The target was a Bet v I/Major latex protein domain-containing protein from Brassiceae, or one domain of it: MVRATMQSSMVGEIETTIEIKAPAQKYYHMLTGKPKDLPKASPENLQRCDVLEGEPGNVGRIIFWNYVTDGQPKVMEERIEALEPKKNLMVSRVIGGDLMKEFKNFFLTIQATPKQRGPGSFVKCQLKYEKIDKKVADPEDILVLFVNASRDMDEMLSSEF

The starting binder was a nanobody: QVQLQESGGGLVQPGGSLRLSCAASGFLYRQLKMSWVRQAPGEGREWVSDIEADSGETFYADSVKGRFTIARDNVKNTLYLLMDSLKSDDTAVYYCARVLELYRNGTPISVFHWGQGTQVTVSS

This is the structural model for those sequences.
Amino acid sequence: MVRATMQSSMVGEIETTIEIKAPAQKYYHMLTGKPKDLPKASPENLQRCDVLEGEPGNVGRIIFWNYVTDGQPKVMEERIEALEPKKNLMVSRVIGGDLMKEFKNFFLTIQATPKQRGPGSFVKCQLKYEKIDKKVADPEDILVLFVNASRDMDEMLSSEF
Amino acid sequence: QVQLQESGGGLVQPGGSLRLSCAASGFLYRQLKMSWVRQAPGEGREWVSDIEADSGETFYADSVKGRFTIARDNVKNTLYLLMDSLKSDDTAVYYCARVLELYRNGTPISVFHWGQGTQVTVSS
Repeated sequence: MVRATMQSSMVGEIETTIEIKAPAQKYYHMLTGKPKDLPKASPENLQRCDVLEGEPGNVGRIIFWNYVTDGQPKVMEERIEALEPKKNLMVSRVIGGDLMKEFKNFFLTIQATPKQRGPGSFVKCQLKYEKIDKKVADPEDILVLFVNASRDMDEMLSSEF
Repeated sequence: QVQLQESGGGLVQPGGSLRLSCAASGFLYRQLKMSWVRQAPGEGREWVSDIEADSGETFYADSVKGRFTIARDNVKNTLYLLMDSLKSDDTAVYYCARVLELYRNGTPISVFHWGQGTQVTVSS
């Protein structure tokens, strides 16, 4: 375990959870099955979605995003690595774009969970990654993107009820 | 680079009023928790006020309750701190901040993204 502390500073894990009003299954279905609706819901955060490969809702699907963090337009290419519909859980891996300038082995896990009491859900985004350099900051801007986009999705999903 | 810009500070006499503004670009205030924090000369940063993301519920430090009001304008994407009955103890640089609450390796933390600050000076 020599240098475990230094290796842990290169490998990171951050996550955030927010509460939404929409049902967990509806959030999950929009996220995984209708990704082109996300720019419609959240145009200030997600400018464009192109499905480059694969079928909606399938593992191995490759999606290209034009997104904005901290006022800066950026791009991401991601591959869906896992789907657990019964748990409303999706895992994706970043395979291209701006994040690859600073990170490698970058995974996003998004899960929606129904509240135990009352309507609504919790949605969680967990980022696991390795920095290419120890000076690289944790990708907190991606969590901000997740929060902003998810609240815009919730507003759209809630207006449909 | 700089996404939060405070303004409205200045020199004011005790008992006076000021309105601080914080302009943001690149995100909506209603989607994130926002805070006002101040730093007096030679001291650490002191929390002043919060406004919650969706609910808009407001919270204040005891030292400013009843005198300060935090507000936001979602149309202009602007955060305000309305300061009344100012005292010399209120002299400080005032910062607005965007707050992201997260877990890092299982440990809860709050991550602040700060503005550049605006000076408020209360003196006769």

Residues are numbered sequentially along each chain, not by an antibody scheme. The site combined a target strand, including E13 to T16, with a helical face running from E140 to E155. The nanobody's CDR3 hydrogen-bonded along the strand and covered the target's nonpolar I14, L143 and V144. CDR1 lay against the helix, while D54 in CDR2 paired with target R151. All structures and binding changes here were computed from predicted interfaces, not measured.

## Mutant 1: L100W and N105K

The CDR3 mutations L100W and N105K were predicted to weaken binding relative to the starting design, which remained the parent. Binder L100 had rested on target E140 and V144, and N105 had made a backbone hydrogen bond with target E13. The mutant could not be placed reliably. Tryptophan may have crowded the helix, but its effect was not separated from the lysine's.

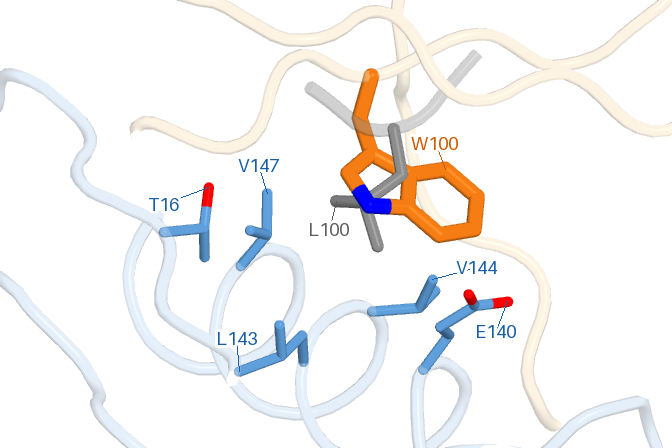
L100W laid onto the parent's pose near target E140 and V144, with the old side chain gray, the new one orange and target residues blue. These views use one predicted model apiece and draw its polar contacts as dashes; some don't hold up in repeat predictions, and the text doesn't count them.

## Mutant 2: R98L and R104F

Together, R98L and R104F were predicted to be neutral, and neither was kept. In the parent's CDR3, R98 formed a salt bridge with target D70, and R104 with target D138 and E140. The mutant adopted a different pose, with L98 making no lasting contact and F104 lying on target V144. New nonpolar packing may have offset the lost charge pairs.

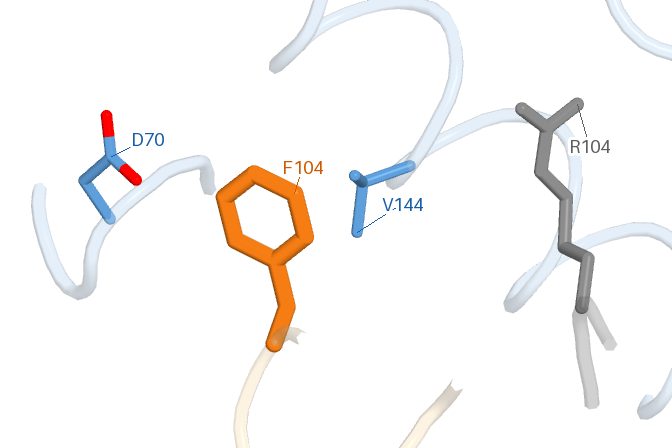
R104F near target D70 and V144, with the parent laid onto the new pose.

## Mutant 3: L100H and V111N

With L100H and V111N, predicted affinity was lower. Both original CDR3 side chains had touched target E140, and L100 also met V144. No dependable pose emerged, though polar replacements plausibly suited this patch less well, since they cost more to remove from water.

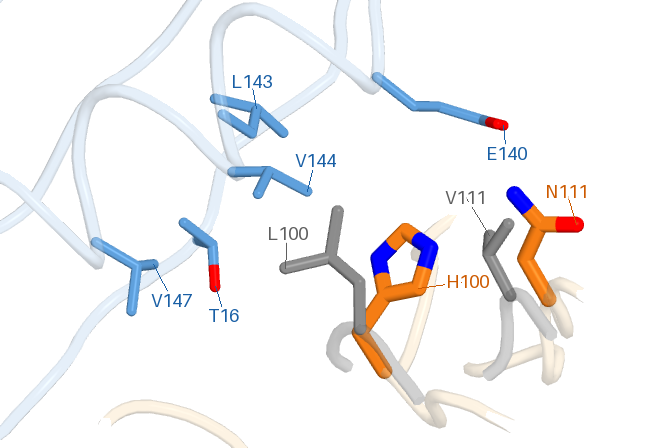
L100H and V111N laid onto the parent's pose near target E140, L143 and V144.

## Mutant 4: Q31L and V111P

Combining Q31L with V111P was predicted to destabilize the complex. In CDR1, Q31 had lain against target N148 and hydrogen-bonded to D152 and, through the backbone, R151. A leucine side chain cannot hydrogen-bond, and proline might have distorted CDR3 beside target E140. With the mutant's placement uncertain, either could have been responsible.

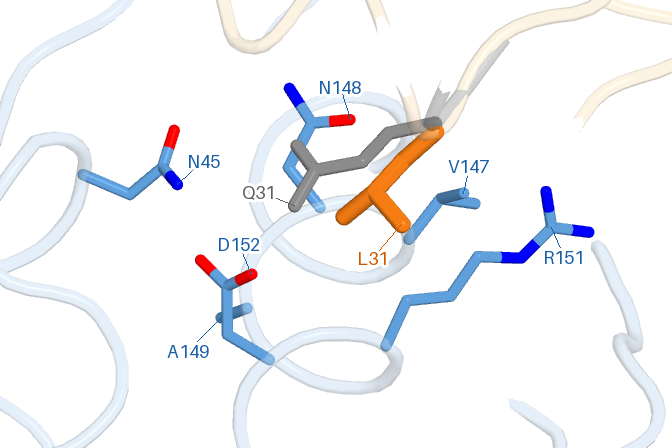
Q31L laid onto the parent's pose near target N148, R151 and D152.

## Mutant 5: L28T

On its own, L28T was predicted to be deleterious. This CDR1 leucine had no persistent target contact, and the mutant gave no reliable pose, so contacts did not explain the result. An effect on loop shape was possible.

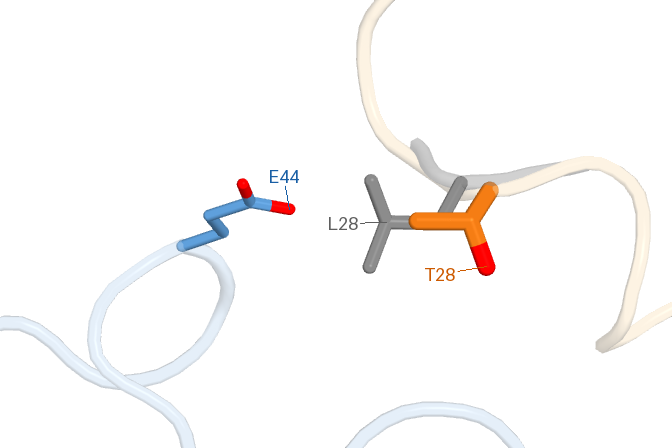
L28T near target E44.

## Mutant 6: L32F

The mutation L32F lowered predicted affinity, leaving the parent unchanged. In CDR1, L32 had sat against target V144. Phenylalanine preserved the nonpolar character, but its larger, rigid ring may have fitted poorly in this background. The modelled complex was too uncertain to confirm that.

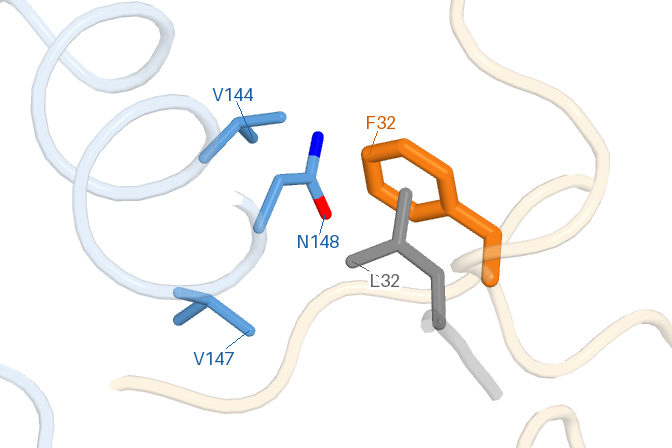
L32F beside target V144, V147 and N148.

## Mutant 7: Q31H

Q31H was predicted to strengthen binding greatly, and this mutant became the parent. Histidine retained glutamine's contact with target N148 and its hydrogen bonds to R151 and D152, while adding packing against R151. Its flat, polar ring probably suited this part of the helix by offering more contact surface without sacrificing hydrogen bonding.

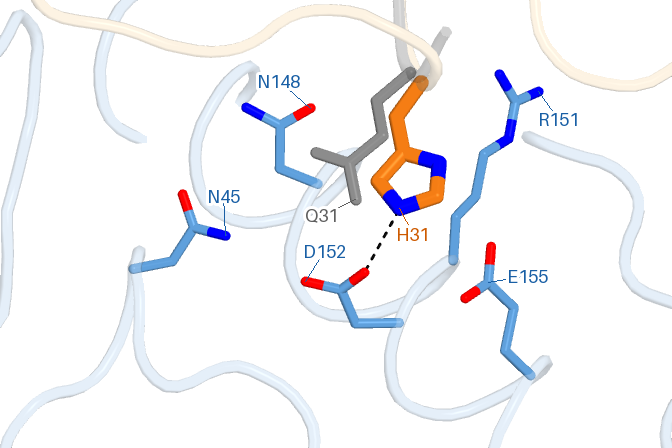
Q31H among target N148, R151 and D152.

## Mutant 8: L28P and L102H

Against the new parent, L28P with L102H was predicted to be deleterious. Binder L28 by now touched target E44, as did the proline. In CDR3, H102 kept leucine's contacts with target I14 and L143, reached T16 and hydrogen-bonded to E140. Binder R30 also gained a salt bridge with target E44. The added contacts did not account for the loss, which may have reflected a polar ring buried on nonpolar residues, or proline's constraint on CDR1.

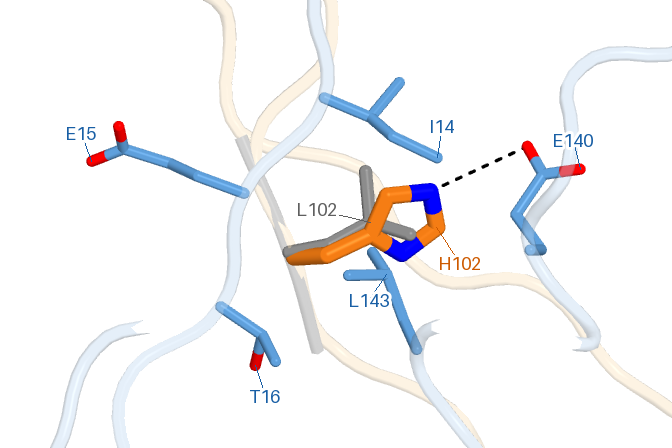
L102H among target I14, T16, E140 and L143.

## Mutant 9: L32R

Predicted affinity was far lower with L32R. The leucine had covered target V144, and the mutant had no trustworthy pose. A long, charged side chain was probably costly to bury on this nonpolar stretch of helix.

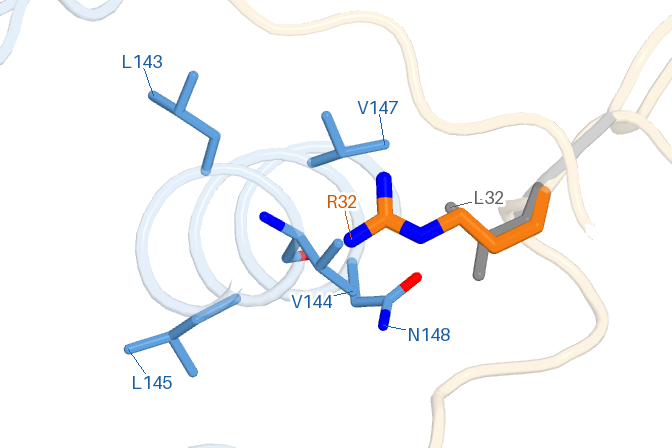
L32R laid onto the parent's pose near target V144, V147 and N148.

## Mutant 10: Y103D

Y103D was predicted to destabilize the complex severely. This CDR3 tyrosine had bonded to target E15 backbone to backbone, an interaction aspartate could in principle retain. The mutant could not be positioned with confidence, but repulsion between its new carboxylate and that of E15 was a plausible cause.

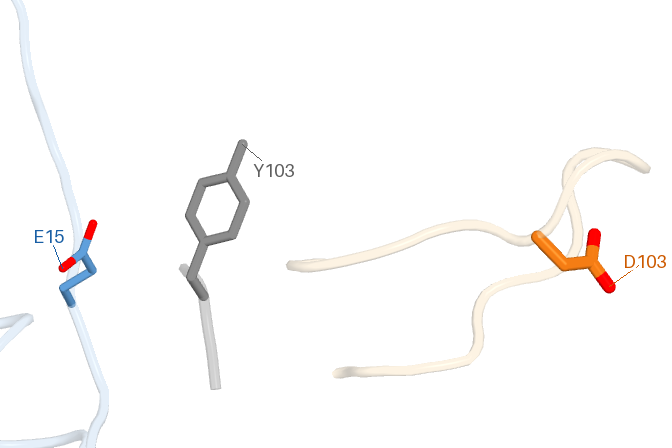
Y103D laid onto the parent's pose beside target E15.

## Mutant 11: L102K

A large drop in predicted affinity followed L102K. Binder L102 had spanned target I14 on the strand and L143 on the helix. No convincing pose was found for the mutant, consistent with a hydrophobic seam that accommodated charge poorly.

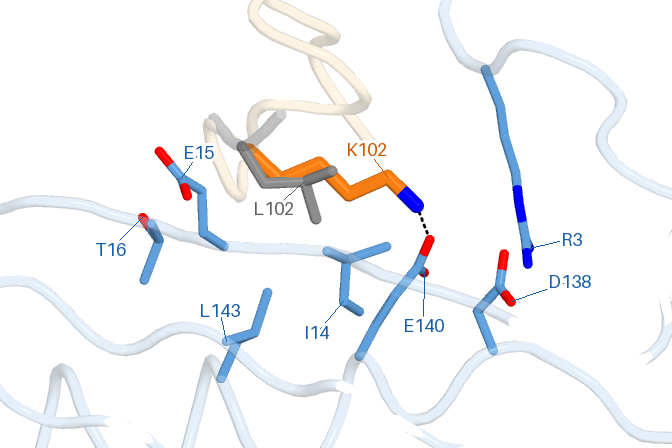
L102K near target I14, E140 and L143.

## Mutant 12: L100Y

L100Y was predicted to weaken binding sharply, so the Q31H parent stood. The leucine had fitted against target E140 and V144, whereas the tyrosine mutant had no well-defined placement. Alongside the earlier tryptophan and histidine mutants, this single mutation suggested that rings fitted poorly here.

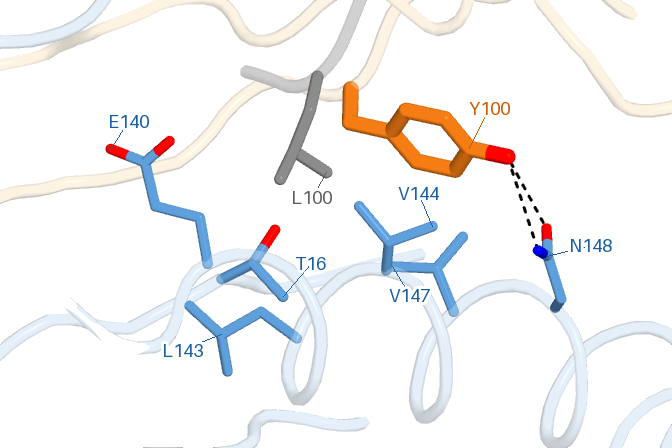
L100Y near target T16, E140 and V144.

## Mutant 13: L32F and D54L

The pair L32F and D54L was predicted to stabilize the complex and was carried forward. Binder F32 extended beyond target V144 to V147 and N148. In CDR2, L54 gave up aspartate's salt bridge with target R151 and only grazed E19 and K21. The bridge from binder R98 to target D70 also disappeared.

Broader packing may have outweighed these losses. Yet L32F alone had lowered predicted affinity in the starting design, so any benefit from the ring presumably depended on H31, L54 or both.

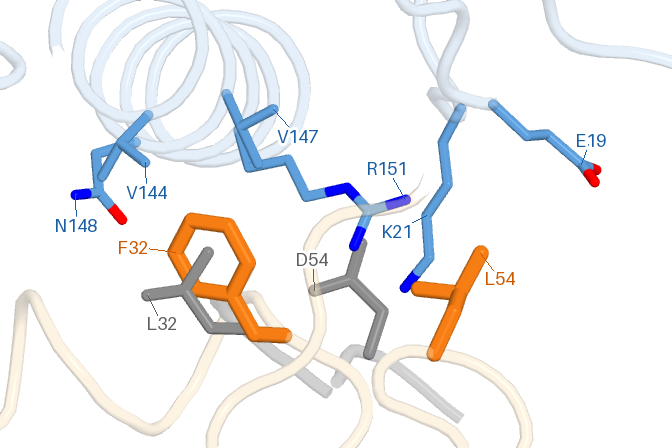
L32F and D54L with target E19, K21, V144, V147, N148 and R151.

## Mutant 14: Y29I and E101D

Y29I with E101D was predicted to be strongly beneficial, and both entered the parent. Neither residue at CDR1 position 29 held a steady target contact, and D101 in CDR3 kept the backbone hydrogen bond to target T16. The gains lay elsewhere: binder H31 hydrogen-bonded to target N148, and binder L54 settled against target I20 and K21. The smaller side chains may have let the loops seat better, although neither mutation could be credited individually.

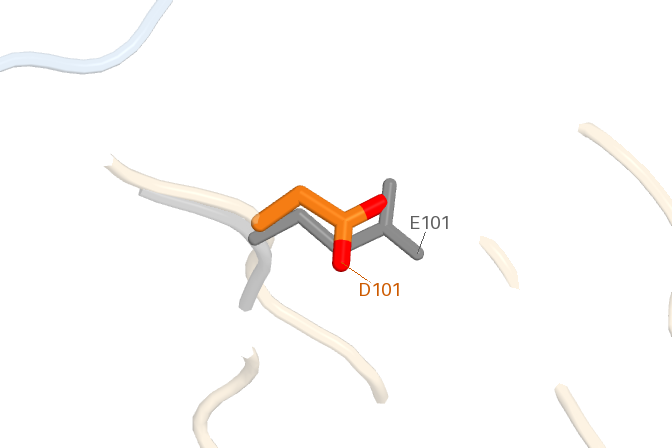
E101D, with no target residue close enough to be drawn.

## Mutant 15: R30W and L54Q

R30W and L54Q left predicted affinity essentially unchanged, and the parent was retained. In CDR1, R30 had formed a salt bridge with target E155, whereas tryptophan merely brushed R151 and E155. Binder Q54 still lay against target I20 and K21 but no longer E19. Both positions appeared tolerant, unless opposing effects cancelled.

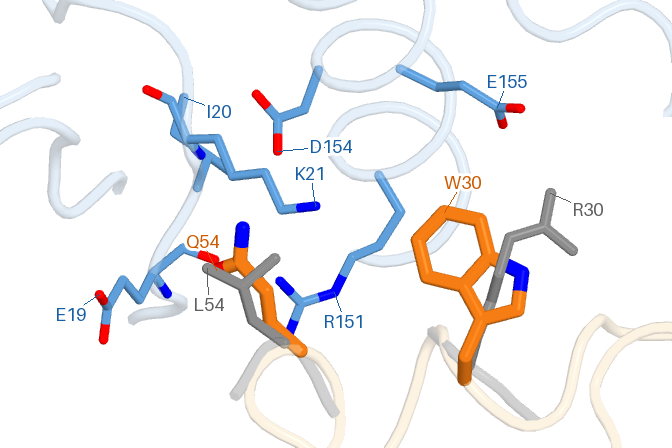
R30W and L54Q with target E19, I20, K21, R151 and E155.

## The resulting design

The best design was mutant 14, carrying Y29I, Q31H, L32F, D54L and E101D. Its interface was modelled with confidence, and its predicted affinity was far higher than the starting design's.

Its sequence was: QVQLQESGGGLVQPGGSLRLSCAASGFLIRHFKMSWVRQAPGEGREWVSDIEALSGETFYADSVKGRFTIARDNVKNTLYLLMDSLKSDDTAVYYCARVLDLYRNGTPISVFHWGQGTQVTVSS

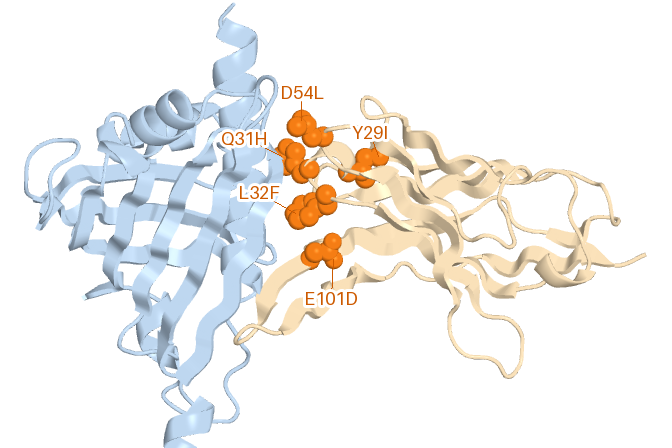
The whole final complex, with the target pale blue, the binder pale orange and side chains that differ from the start as orange spheres.

The predictions favored a binder that engaged helix and strand together. In CDR1, that meant histidine at 31, packing and hydrogen-bonding among target N148, R151 and D152, and a nonpolar residue at 32 over target V144, with phenylalanine favored only in combination. In CDR3, it meant leucine at 100, which finally rested on target T16, leucine at 102 across target I14 and L143, and backbone hydrogen bonds from 101, 103 and 105 to the strand. Binder I29 and D101 were favored as a pair, while either leucine or glutamine at 54 could cover target I20 and K21.

Several salt bridges appeared replaceable. The predictions argued instead against positive charge at binder positions 32 and 102, aspartate at 103, bulky rings at 100 and threonine in place of L28.